How does an antibody grip a surface that is both oily and charged? The target, a fibronectin-binding protein from Rhodobacterales, presents aromatic and aliphatic side chains on its strands, beside loops rich in aspartate. Covering the former can release water favorably, while burying the latter without partners can be costly.

Target sequence: MRALLLSACLLATPLIAQENLNHEGSVGIAGRYTVEGINPDRSAYNGTLEMTQDGDLYRIVWTIAGQRYTGQGRLEGRVLTINWDGDSTPVVYVVMPNGALHGTWSDGYALERLQPQR

Starting antibody Fv: VH: QVQLQESGAGLVKPSETLSLTCGVAGGSISGFSWSWIRQPPGKGLEWIGEIRPSRRTNYNPSLKSRVTISVDTSKSQFSLKLSSVTAADTAVYYCARVLELRLPARGFDYWGQGTLVTVSS VL: DIQMTQSPSILSASVGDRVTITCRASQSIYNYLAWYQQKPGKAPTLVIYDASNLQSGVPSRFSGTESGTEFTLTISSLQPDDFATYYCQQSYRGLSTFGQGTKLEIK

Backbone model:
Amino acid sequence: MRALLLSACLLATPLIAQENLNHEGSVGIAGRYTVEGINPDRSAYNGTLEMTQDGDLYRIVWTIAGQRYTGQGRLEGRVLTINWDGDSTPVVYVVMPNGALHGTWSDGYALERLQPQR
Amino acid sequence: QVQLQESGAGLVKPSETLSLTCGVAGGSISGFSWSWIRQPPGKGLEWIGEIRPSRRTNYNPSLKSRVTISVDTSKSQFSLKLSSVTAADTAVYYCARVLELRLPARGFDYWGQGTLVTVSS
Amino acid sequence: DIQMTQSPSILSASVGDRVTITCRASQSIYNYLAWYQQKPGKAPTLVIYDASNLQSGVPSRFSGTESGTEFTLTISSLQPDDFATYYCQQSYRGLSTFGQGTKLEIK
Repeated sequence: MRALLLSACLLATPLIAQENLNHEGSVGIAGRYTVEGINPDRSAYNGTLEMTQDGDLYRIVWTIAGQRYTGQGRLEGRVLTINWDGDSTPVVYVVMPNGALHGTWSDGYALERLQPQR
Repeated sequence: QVQLQESGAGLVKPSETLSLTCGVAGGSISGFSWSWIRQPPGKGLEWIGEIRPSRRTNYNPSLKSRVTISVDTSKSQFSLKLSSVTAADTAVYYCARVLELRLPARGFDYWGQGTLVTVSS
Repeated sequence: DIQMTQSPSILSASVGDRVTITCRASQSIYNYLAWYQQKPGKAPTLVIYDASNLQSGVPSRFSGTESGTEFTLTISSLQPDDFATYYCQQSYRGLSTFGQGTKLEIK
């Protein structure tokens, strides 16, 4: 019986790409995004988002249905945790290799995706 | 259409526990936050607390030591227990759904009709 | 604790009047403010959420505005159905506080 070592080789290849895409300081996530999301009741929403960075602090302004919402937080690795300025429920995003952010709010019962504008 | 209905004893003796249940019909109980609000006769509204989809709770600090809010998803119900009641706890008790449809909306978009609970010896 | 000071306590007005009800927060609450209408013997109904958003089914004569910590509910042309008690509610940081209420009654 021959052992299949090909699986180990395939797993080793993506590591270098992940390291580069998660590199701090070379590509910032500040900028403008389109917002697409799903509310806890499964209804869809969309809008825009502006993200700015001041040191370790990230500030977000959402514009959804003509309303402006604000929050701030920190990036730890590829995980951006934003507290609403109301401090009621955090939004947690994962920074994807392609620059999109995939996130959740309402304790995981709502979803949101951010696509870079440019 | 979401409909909420309070139920429970309308008369509670001092020092005992007030216990109410809110039945949720016409919509899902999961994925929303649920709240209890009360109104003493002839007076204003007082928020008691809320329970979030995660089952974490936020309580009015003035009531926190006496309040428990819980959810039973299998019965499509959520409940209020208020311990050690006094005459000051006599009020109409409302259950409500927290409006969390859009980031970050806050408010109560559906209310029960209210139930009077009298605390009397 | 966030204090919500609602004024006036009682407002007398006539059909057709423009009326304004004010809530002032003791600190910044951003736009975490809602307005409710309550008629005698009935549950409150949501009028405005997020300080200025009109709830579905509410007439367009209702509007909400904010300036700093001051929030205003305006009825542009008062109708008979609008005589009720109005409450503001802040929900900053997930802890809600209601204003004391404004009874809007016929002059």

Residues are numbered sequentially along each chain, not by an antibody scheme. All structures and outcomes here come from comparing computer predictions, and none is measured.

## Step 1: Light-chain 93

What does light-chain R93→G, in CDR-L3, do to the starting design? It is predicted to impair binding. The arginine lies against target G86 and shares a backbone hydrogen bond with it, whereas the glycine variant cannot be placed reliably. Lost side-chain contact or a floppier loop may be responsible. The start remains the running best.

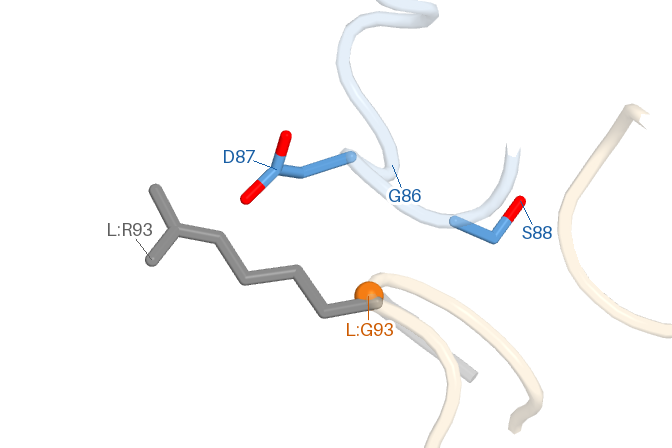
Light-chain R93→G, overlaid on the earlier pose near target G86, D87 and S88, with the old side chain gray, the new orange and target residues blue. In every panel, a dashed line is a polar contact in that particular model; some don't hold up in repeat predictions, and the text doesn't count them.

## Step 2: Heavy-chain 52 and light-chain 31

How do two aspartates fare, heavy-chain R52→D in CDR-H2 and light-chain N31→D in CDR-L1? This variant is predicted to bind more weakly and is dropped. Beforehand, R52 forms a salt bridge with target D107, and N31 hydrogen-bonds to the backbone of target R68. Afterward the pose is uncertain. Added negative charge plausibly suits this acidic site poorly, though neither substitution is tested alone.

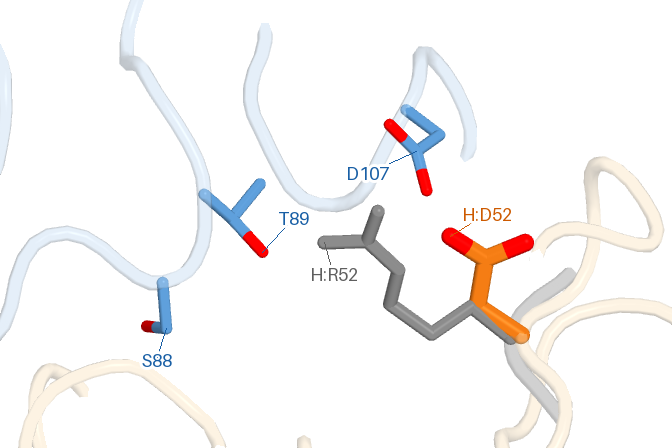
Heavy-chain R52→D, overlaid on the earlier pose beside target S88, T89 and D107.

## Step 3: CDR-H3 and CDR-L1

What happens with heavy-chain L103→F and P104→K, in CDR-H3, plus light-chain Y32→F, in CDR-L1? Together they are predicted to improve binding greatly, and all three enter the running best.

Like the leucine, F103 touches target W62, I64 and W84, but it trades target W105 for Y69. K104 gives up the proline's contacts with target Y69 and W84 and finds no lasting partner. Light-chain F32 keeps target G86 and exchanges D85 for W84, while light-chain N31 and D50 lose their hydrogen bonds to the target. Closer aromatic packing around target W84 may outweigh these losses, but this step cannot divide the credit.

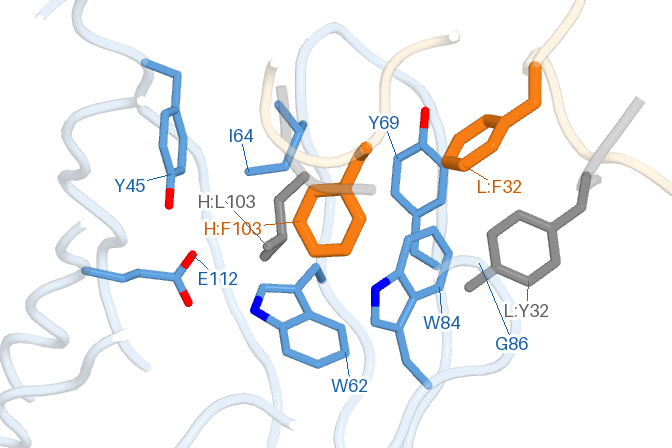
Heavy-chain L103→F and light-chain Y32→F among target W62, I64, Y69, W84 and G86.

## Step 4: Heavy-chain 56 and 103

What about two conservative heavy-chain substitutions, R56→K in CDR-H2 and F103→Y? Binding is predicted to weaken, so neither stays. K56 loses the arginine's salt bridge to target D107 and its contact with T89. Y103 only grazes target I64, where phenylalanine nestles among the hydrophobic side chains. The added hydroxyl may be costly to bury, although the lost bridge could also matter.

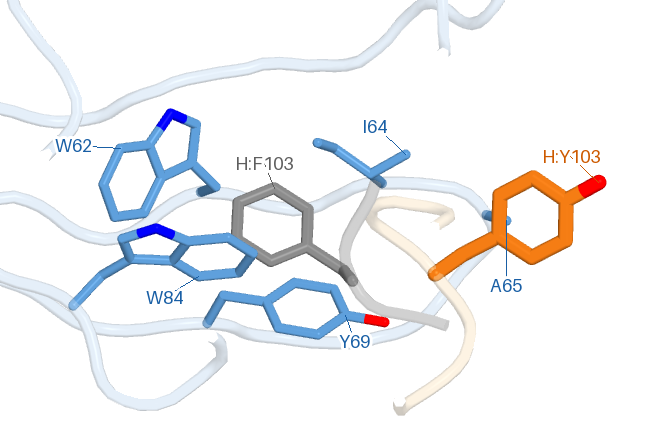
Heavy-chain F103→Y with target W62, I64, Y69 and W84.

## Step 5: Heavy-chain 98

How does heavy-chain V98→M, at the base of CDR-H3, affect the design? It is predicted to impair binding, and valine stays. Neither residue holds a steady contact with the target. Elsewhere some packing is gained, but heavy-chain R52 and R56 lose salt bridges to target D87 and D107, respectively. The longer side chain may disturb neighboring loops.

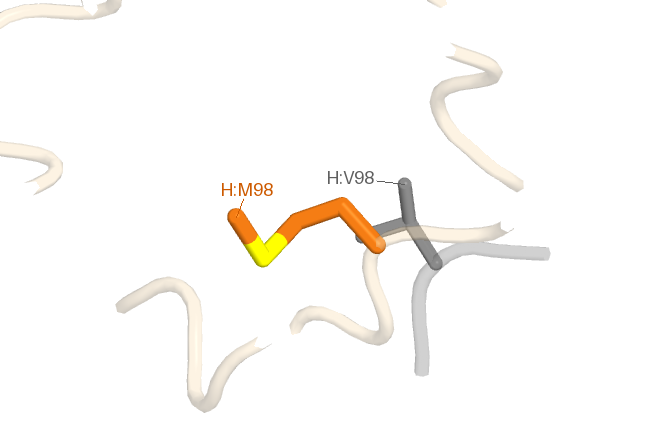
Heavy-chain V98→M, with no target residue near enough to draw.

## Step 6: Heavy-chain 99

And one position along, heavy-chain L99→P? This variant is predicted to bind much more tightly and becomes the running best. Neither leucine nor proline steadily touches the target. However, heavy-chain G31 gains a backbone hydrogen bond with target D41, and heavy-chain P53 and S54 settle against target P40 and Y109, respectively. Proline restricts the backbone, so it may hold CDR-H3 in a shape that lets the other loops seat.

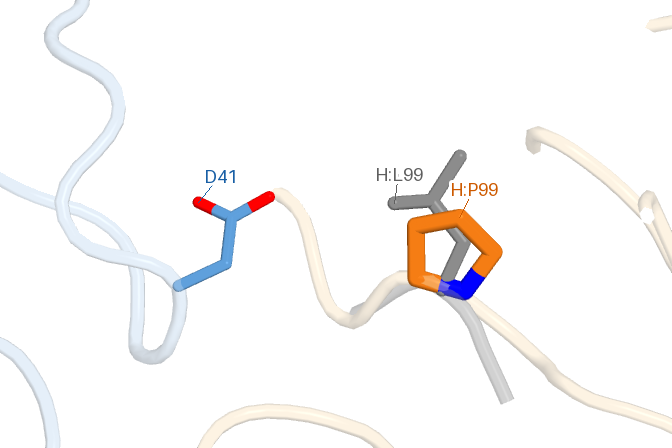
Heavy-chain L99→P near target D41.

## Step 7: Heavy-chain 54

What follows from heavy-chain S54→D, in CDR-H2? It is predicted to impair binding severely, so serine is retained. Serine hydrogen-bonds to target D107 and rests against both D107 and Y109. Aspartate merely touches D107, and the heavy-chain contacts from G31 and F32 to target D41 disappear. Replacing a hydrogen-bond donor with a negative charge beside a carboxylate probably creates repulsion.

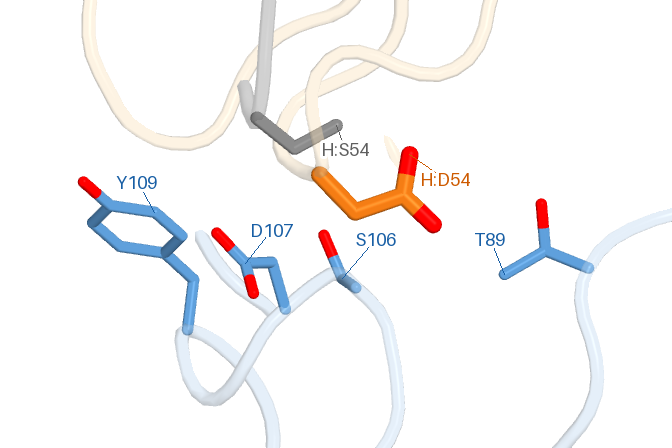
Heavy-chain S54→D beside target T89, S106, D107 and Y109.

## Step 8: Heavy-chain 31, 100 and 103

How does heavy-chain G31→M, in CDR-H1, combine with heavy-chain E100→M and F103→L, in CDR-H3? The trio is predicted to bind far more weakly and is set aside. In the running best, G31 bonds to the backbone of target D41, E100 hydrogen-bonds to target S106, and F103 occupies the hydrophobic patch. The variant has no dependable pose, so its contacts cannot show which change matters.

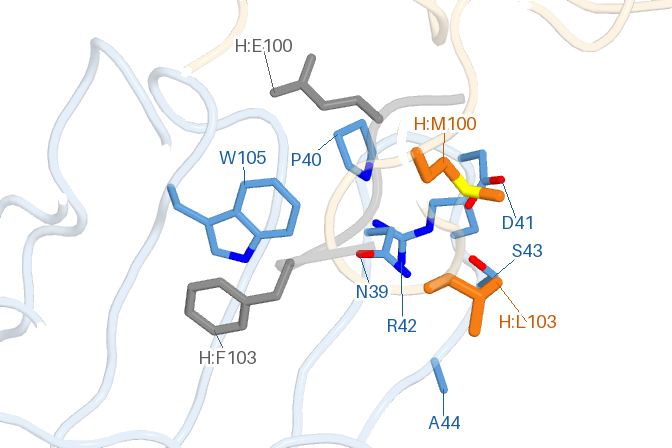
Heavy-chain F103→L and E100→M, overlaid on the earlier pose with target N39, P40, D41 and W105.

## Step 9: Lysine at heavy-chain 102

What does heavy-chain R102→K do in the middle of CDR-H3? Weaker binding is predicted, and arginine stays. Lysine preserves the backbone hydrogen bond to target N39, the salt bridge to E112 and the packing against Y45 and W105, even adding target W62 and W84. These contacts do not explain the decline.

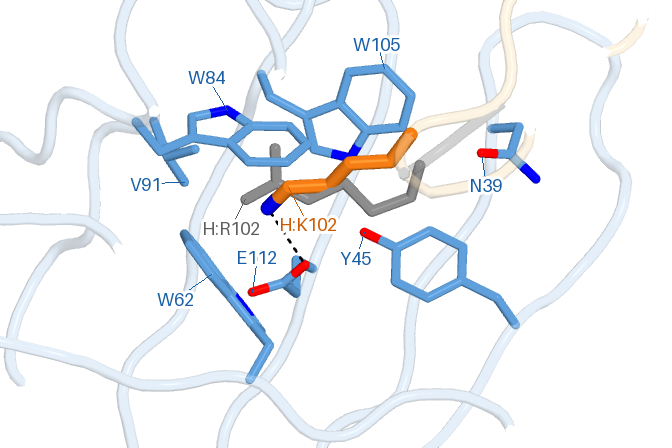
Heavy-chain R102→K among target N39, Y45, W62, W84, W105 and E112.

## Step 10: Leucine at heavy-chain 102

What if the substitution is instead heavy-chain R102→L? It is predicted to impair binding greatly and is not kept. Leucine retains the backbone bond to target N39 and touches Y45, W84 and W105, but cannot pair with target E112. Light-chain R93 also loses some contact with target D85. Since lysine costs less, positive charge at this position probably helps.

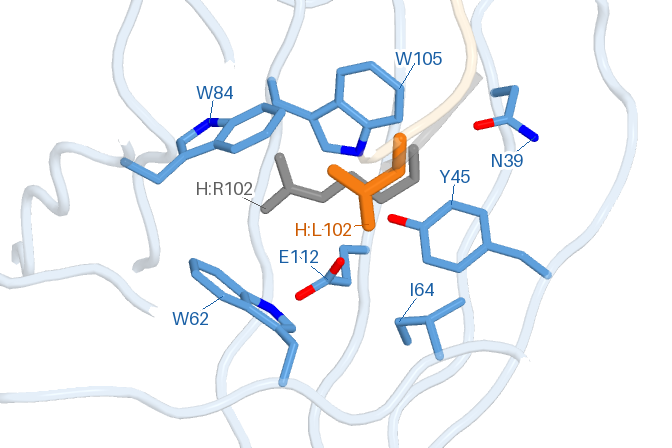
Heavy-chain R102→L with target N39, Y45, W84, W105 and E112.

## Step 11: Three nonpolar replacements

How do heavy-chain E100→M and light-chain F32→V and R93→I fare together? The design is predicted to bind much more weakly, leaving the running best unchanged. M100 keeps target P40 but loses W105 and the hydrogen bond to S106. V32 no longer reaches target W84, and I93 abandons the arginine's salt bridge to target D85 and its hydrogen bonds to the D85 and G86 backbone. E100 sits near the like charge of target D87, but any relief from removing it appears outweighed.

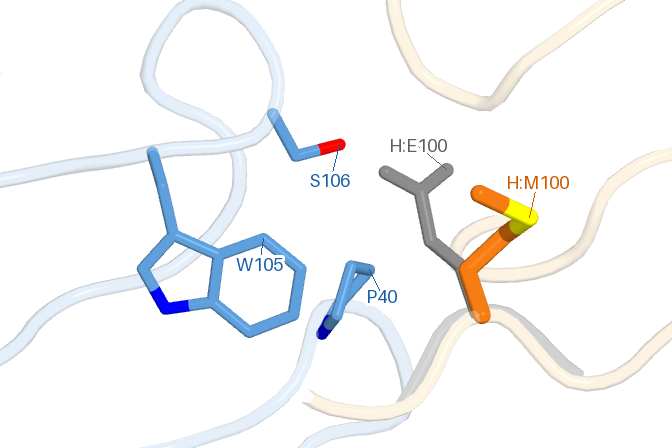
Heavy-chain E100→M beside target P40, W105 and S106.

## Step 12: CDR-H3 and CDR-L3

What comes of heavy-chain R102→W with light-chain Y92→N and R93→K? The combination is predicted to impair binding and is dropped. W102 keeps target N39 and Y45 and reaches I64, but loses W105 and the E112 salt bridge. N92 and K93 still touch target D85, without a salt bridge, and both release G86. The penalty is milder than for R102→L alone, so a broad ring may partly compensate for the missing charge.

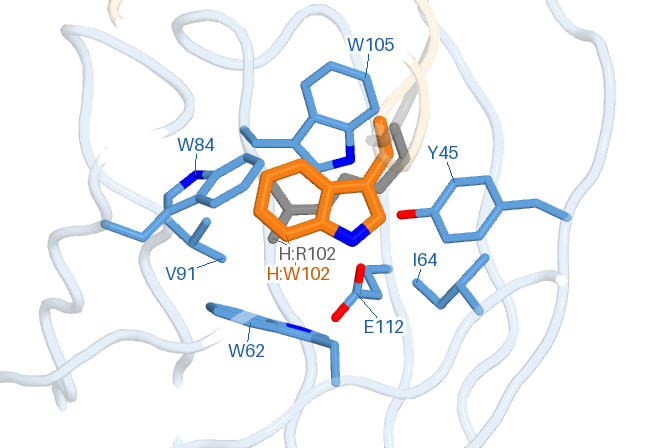
Heavy-chain R102→W among target Y45, I64, W105 and E112.

## Step 13: Heavy-chain 31 and 32

What is the effect of heavy-chain G31→S and F32→Y, in CDR-H1? The pair is predicted to improve binding, and both join the running best. S31 rests against target D41 in place of glycine's backbone hydrogen bond, and Y32 touches D41 as phenylalanine does. Hydroxyl groups may suit this acidic edge, but no new hydrogen bond appears, and the contacts leave the gain unexplained.

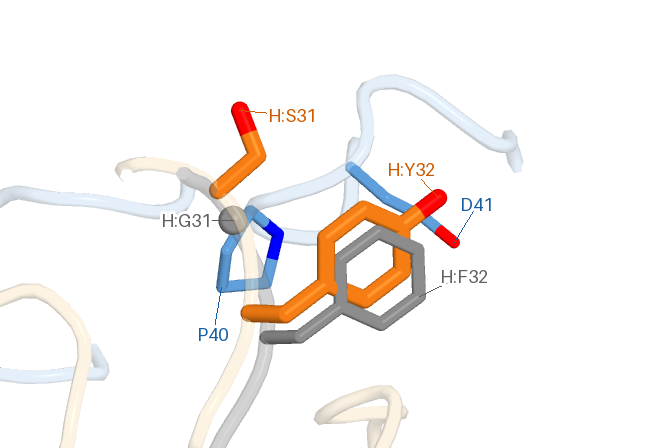
Heavy-chain G31→S and F32→Y next to target P40 and D41.

## Step 14: Glycine at heavy-chain 103

How does the design respond to heavy-chain F103→G? It is predicted to bind far more weakly, so phenylalanine stays. Packing against target W62, I64, Y69 and W84 vanishes, and the backbone hydrogen bond moves from target Y69 to Q67. New contacts elsewhere, including a hydrogen bond from heavy-chain Y32 to target D41, apparently cannot replace the ring.

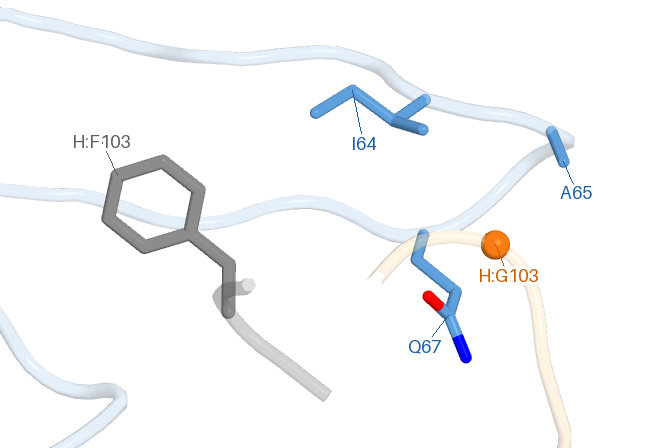
Heavy-chain F103→G near target I64, A65 and Q67, with the old binder overlaid on the new pose.

## Step 15: CDR-H2, CDR-H3 and CDR-L3

What about heavy-chain R56→K and F103→V alongside light-chain Y92→T? They are predicted to impair binding sharply, and none is kept. In the running best, R56 pairs with target D107, F103 covers the hydrophobic patch, and Y92 lies over target D85 and G86. No trustworthy pose emerges for the variant, perhaps because shorter side chains loosen several anchors at once.

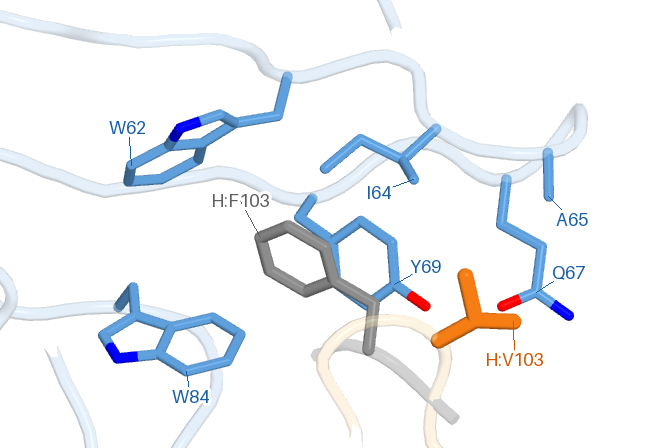
Heavy-chain F103→V with target W62, I64, Y69 and W84.

## Step 16: Leucine at heavy-chain 103

What does heavy-chain F103→L do on its own? Much weaker binding is predicted, and the running best stands. Leucine touches the same target residues, W62, I64, Y69 and W84, and keeps the backbone bond to Y69. Nearby, heavy-chain E100 loses target W105 and light-chain Y30 loses target W84. This isolates the value of phenylalanine, whose larger, flat ring probably fits the aromatic patch more closely.

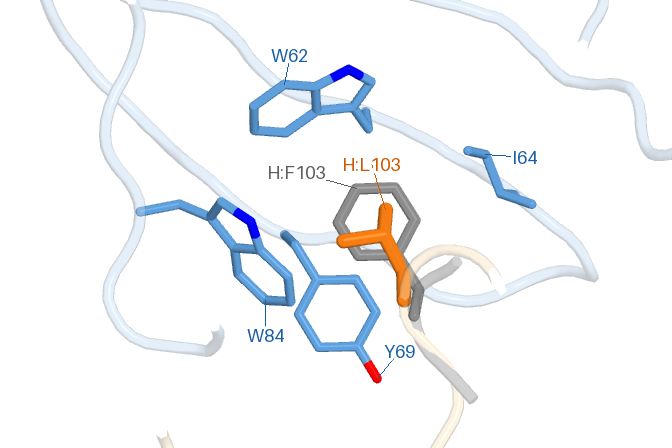
Heavy-chain F103→L against target W62, I64, Y69 and W84.

## Step 17: CDR-H3, CDR-L1 and CDR-L3

How does heavy-chain R102→L fare with light-chain Y30→S and R93→N? This variant is predicted to bind much more weakly and is discarded. The pose shifts, and L102 touches target Y45 and I64 without the bonds to N39 and E112. S30 trades tyrosine's packing on target Y69 and W84 for a glancing contact with D85. N93 leaves target D85 and G86 and only brushes D87. Losses on both chains probably contribute.

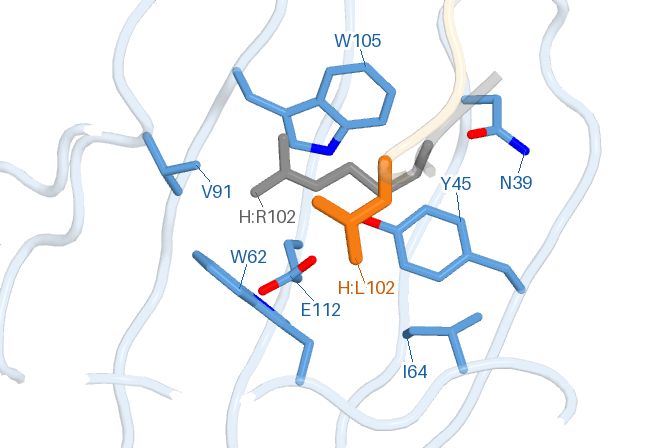
Heavy-chain R102→L among target N39, Y45, I64, W105 and E112.

## What the predictions favor

The best design overall comes from step 13 and is predicted to bind far more tightly than the start. It carries heavy-chain G31→S, F32→Y, L99→P, L103→F and P104→K, with light-chain Y32→F.

Final sequence: VH: QVQLQESGAGLVKPSETLSLTCGVAGGSISSYSWSWIRQPPGKGLEWIGEIRPSRRTNYNPSLKSRVTISVDTSKSQFSLKLSSVTAADTAVYYCARVPELRFKARGFDYWGQGTLVTVSS VL: DIQMTQSPSILSASVGDRVTITCRASQSIYNFLAWYQQKPGKAPTLVIYDASNLQSGVPSRFSGTESGTEFTLTISSLQPDDFATYYCQQSYRGLSTFGQGTKLEIK

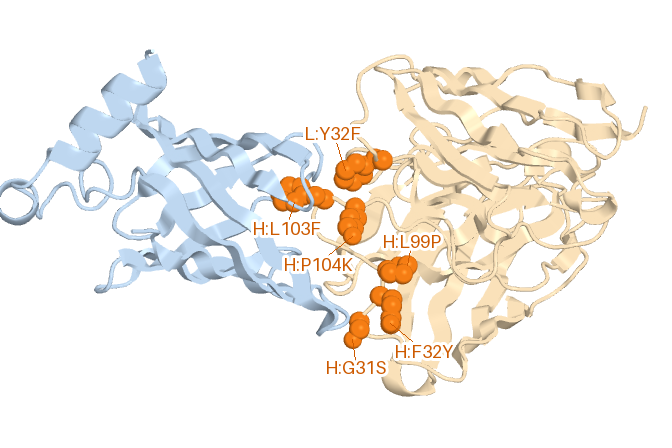
The final complex, with the target pale blue, the binder pale orange and side chains that differ from the start as orange spheres.

The predictions favor an aromatic center. Phenylalanine at heavy-chain 103 covers target W62, I64, Y69 and W84, supported by the rings of light-chain Y30 and F32. Beside it, arginine at heavy-chain 102 both lies against target aromatics and pairs with target E112. Proline at heavy-chain 99 seems to help indirectly, through loop shape.

Around that center, they favor positive charges and hydrogen-bond donors facing the acidic loops: heavy-chain R52 at target D87, heavy-chain S54 and R56 at target D107, and light-chain R93 at target D85. Heavy-chain S31 and Y32 are favored as a pair at target D41. The changes to avoid are acidic side chains in CDR-H2, a smaller residue at heavy-chain 103, methionine at heavy-chain 98, and replacement of the interface arginines, even by lysine.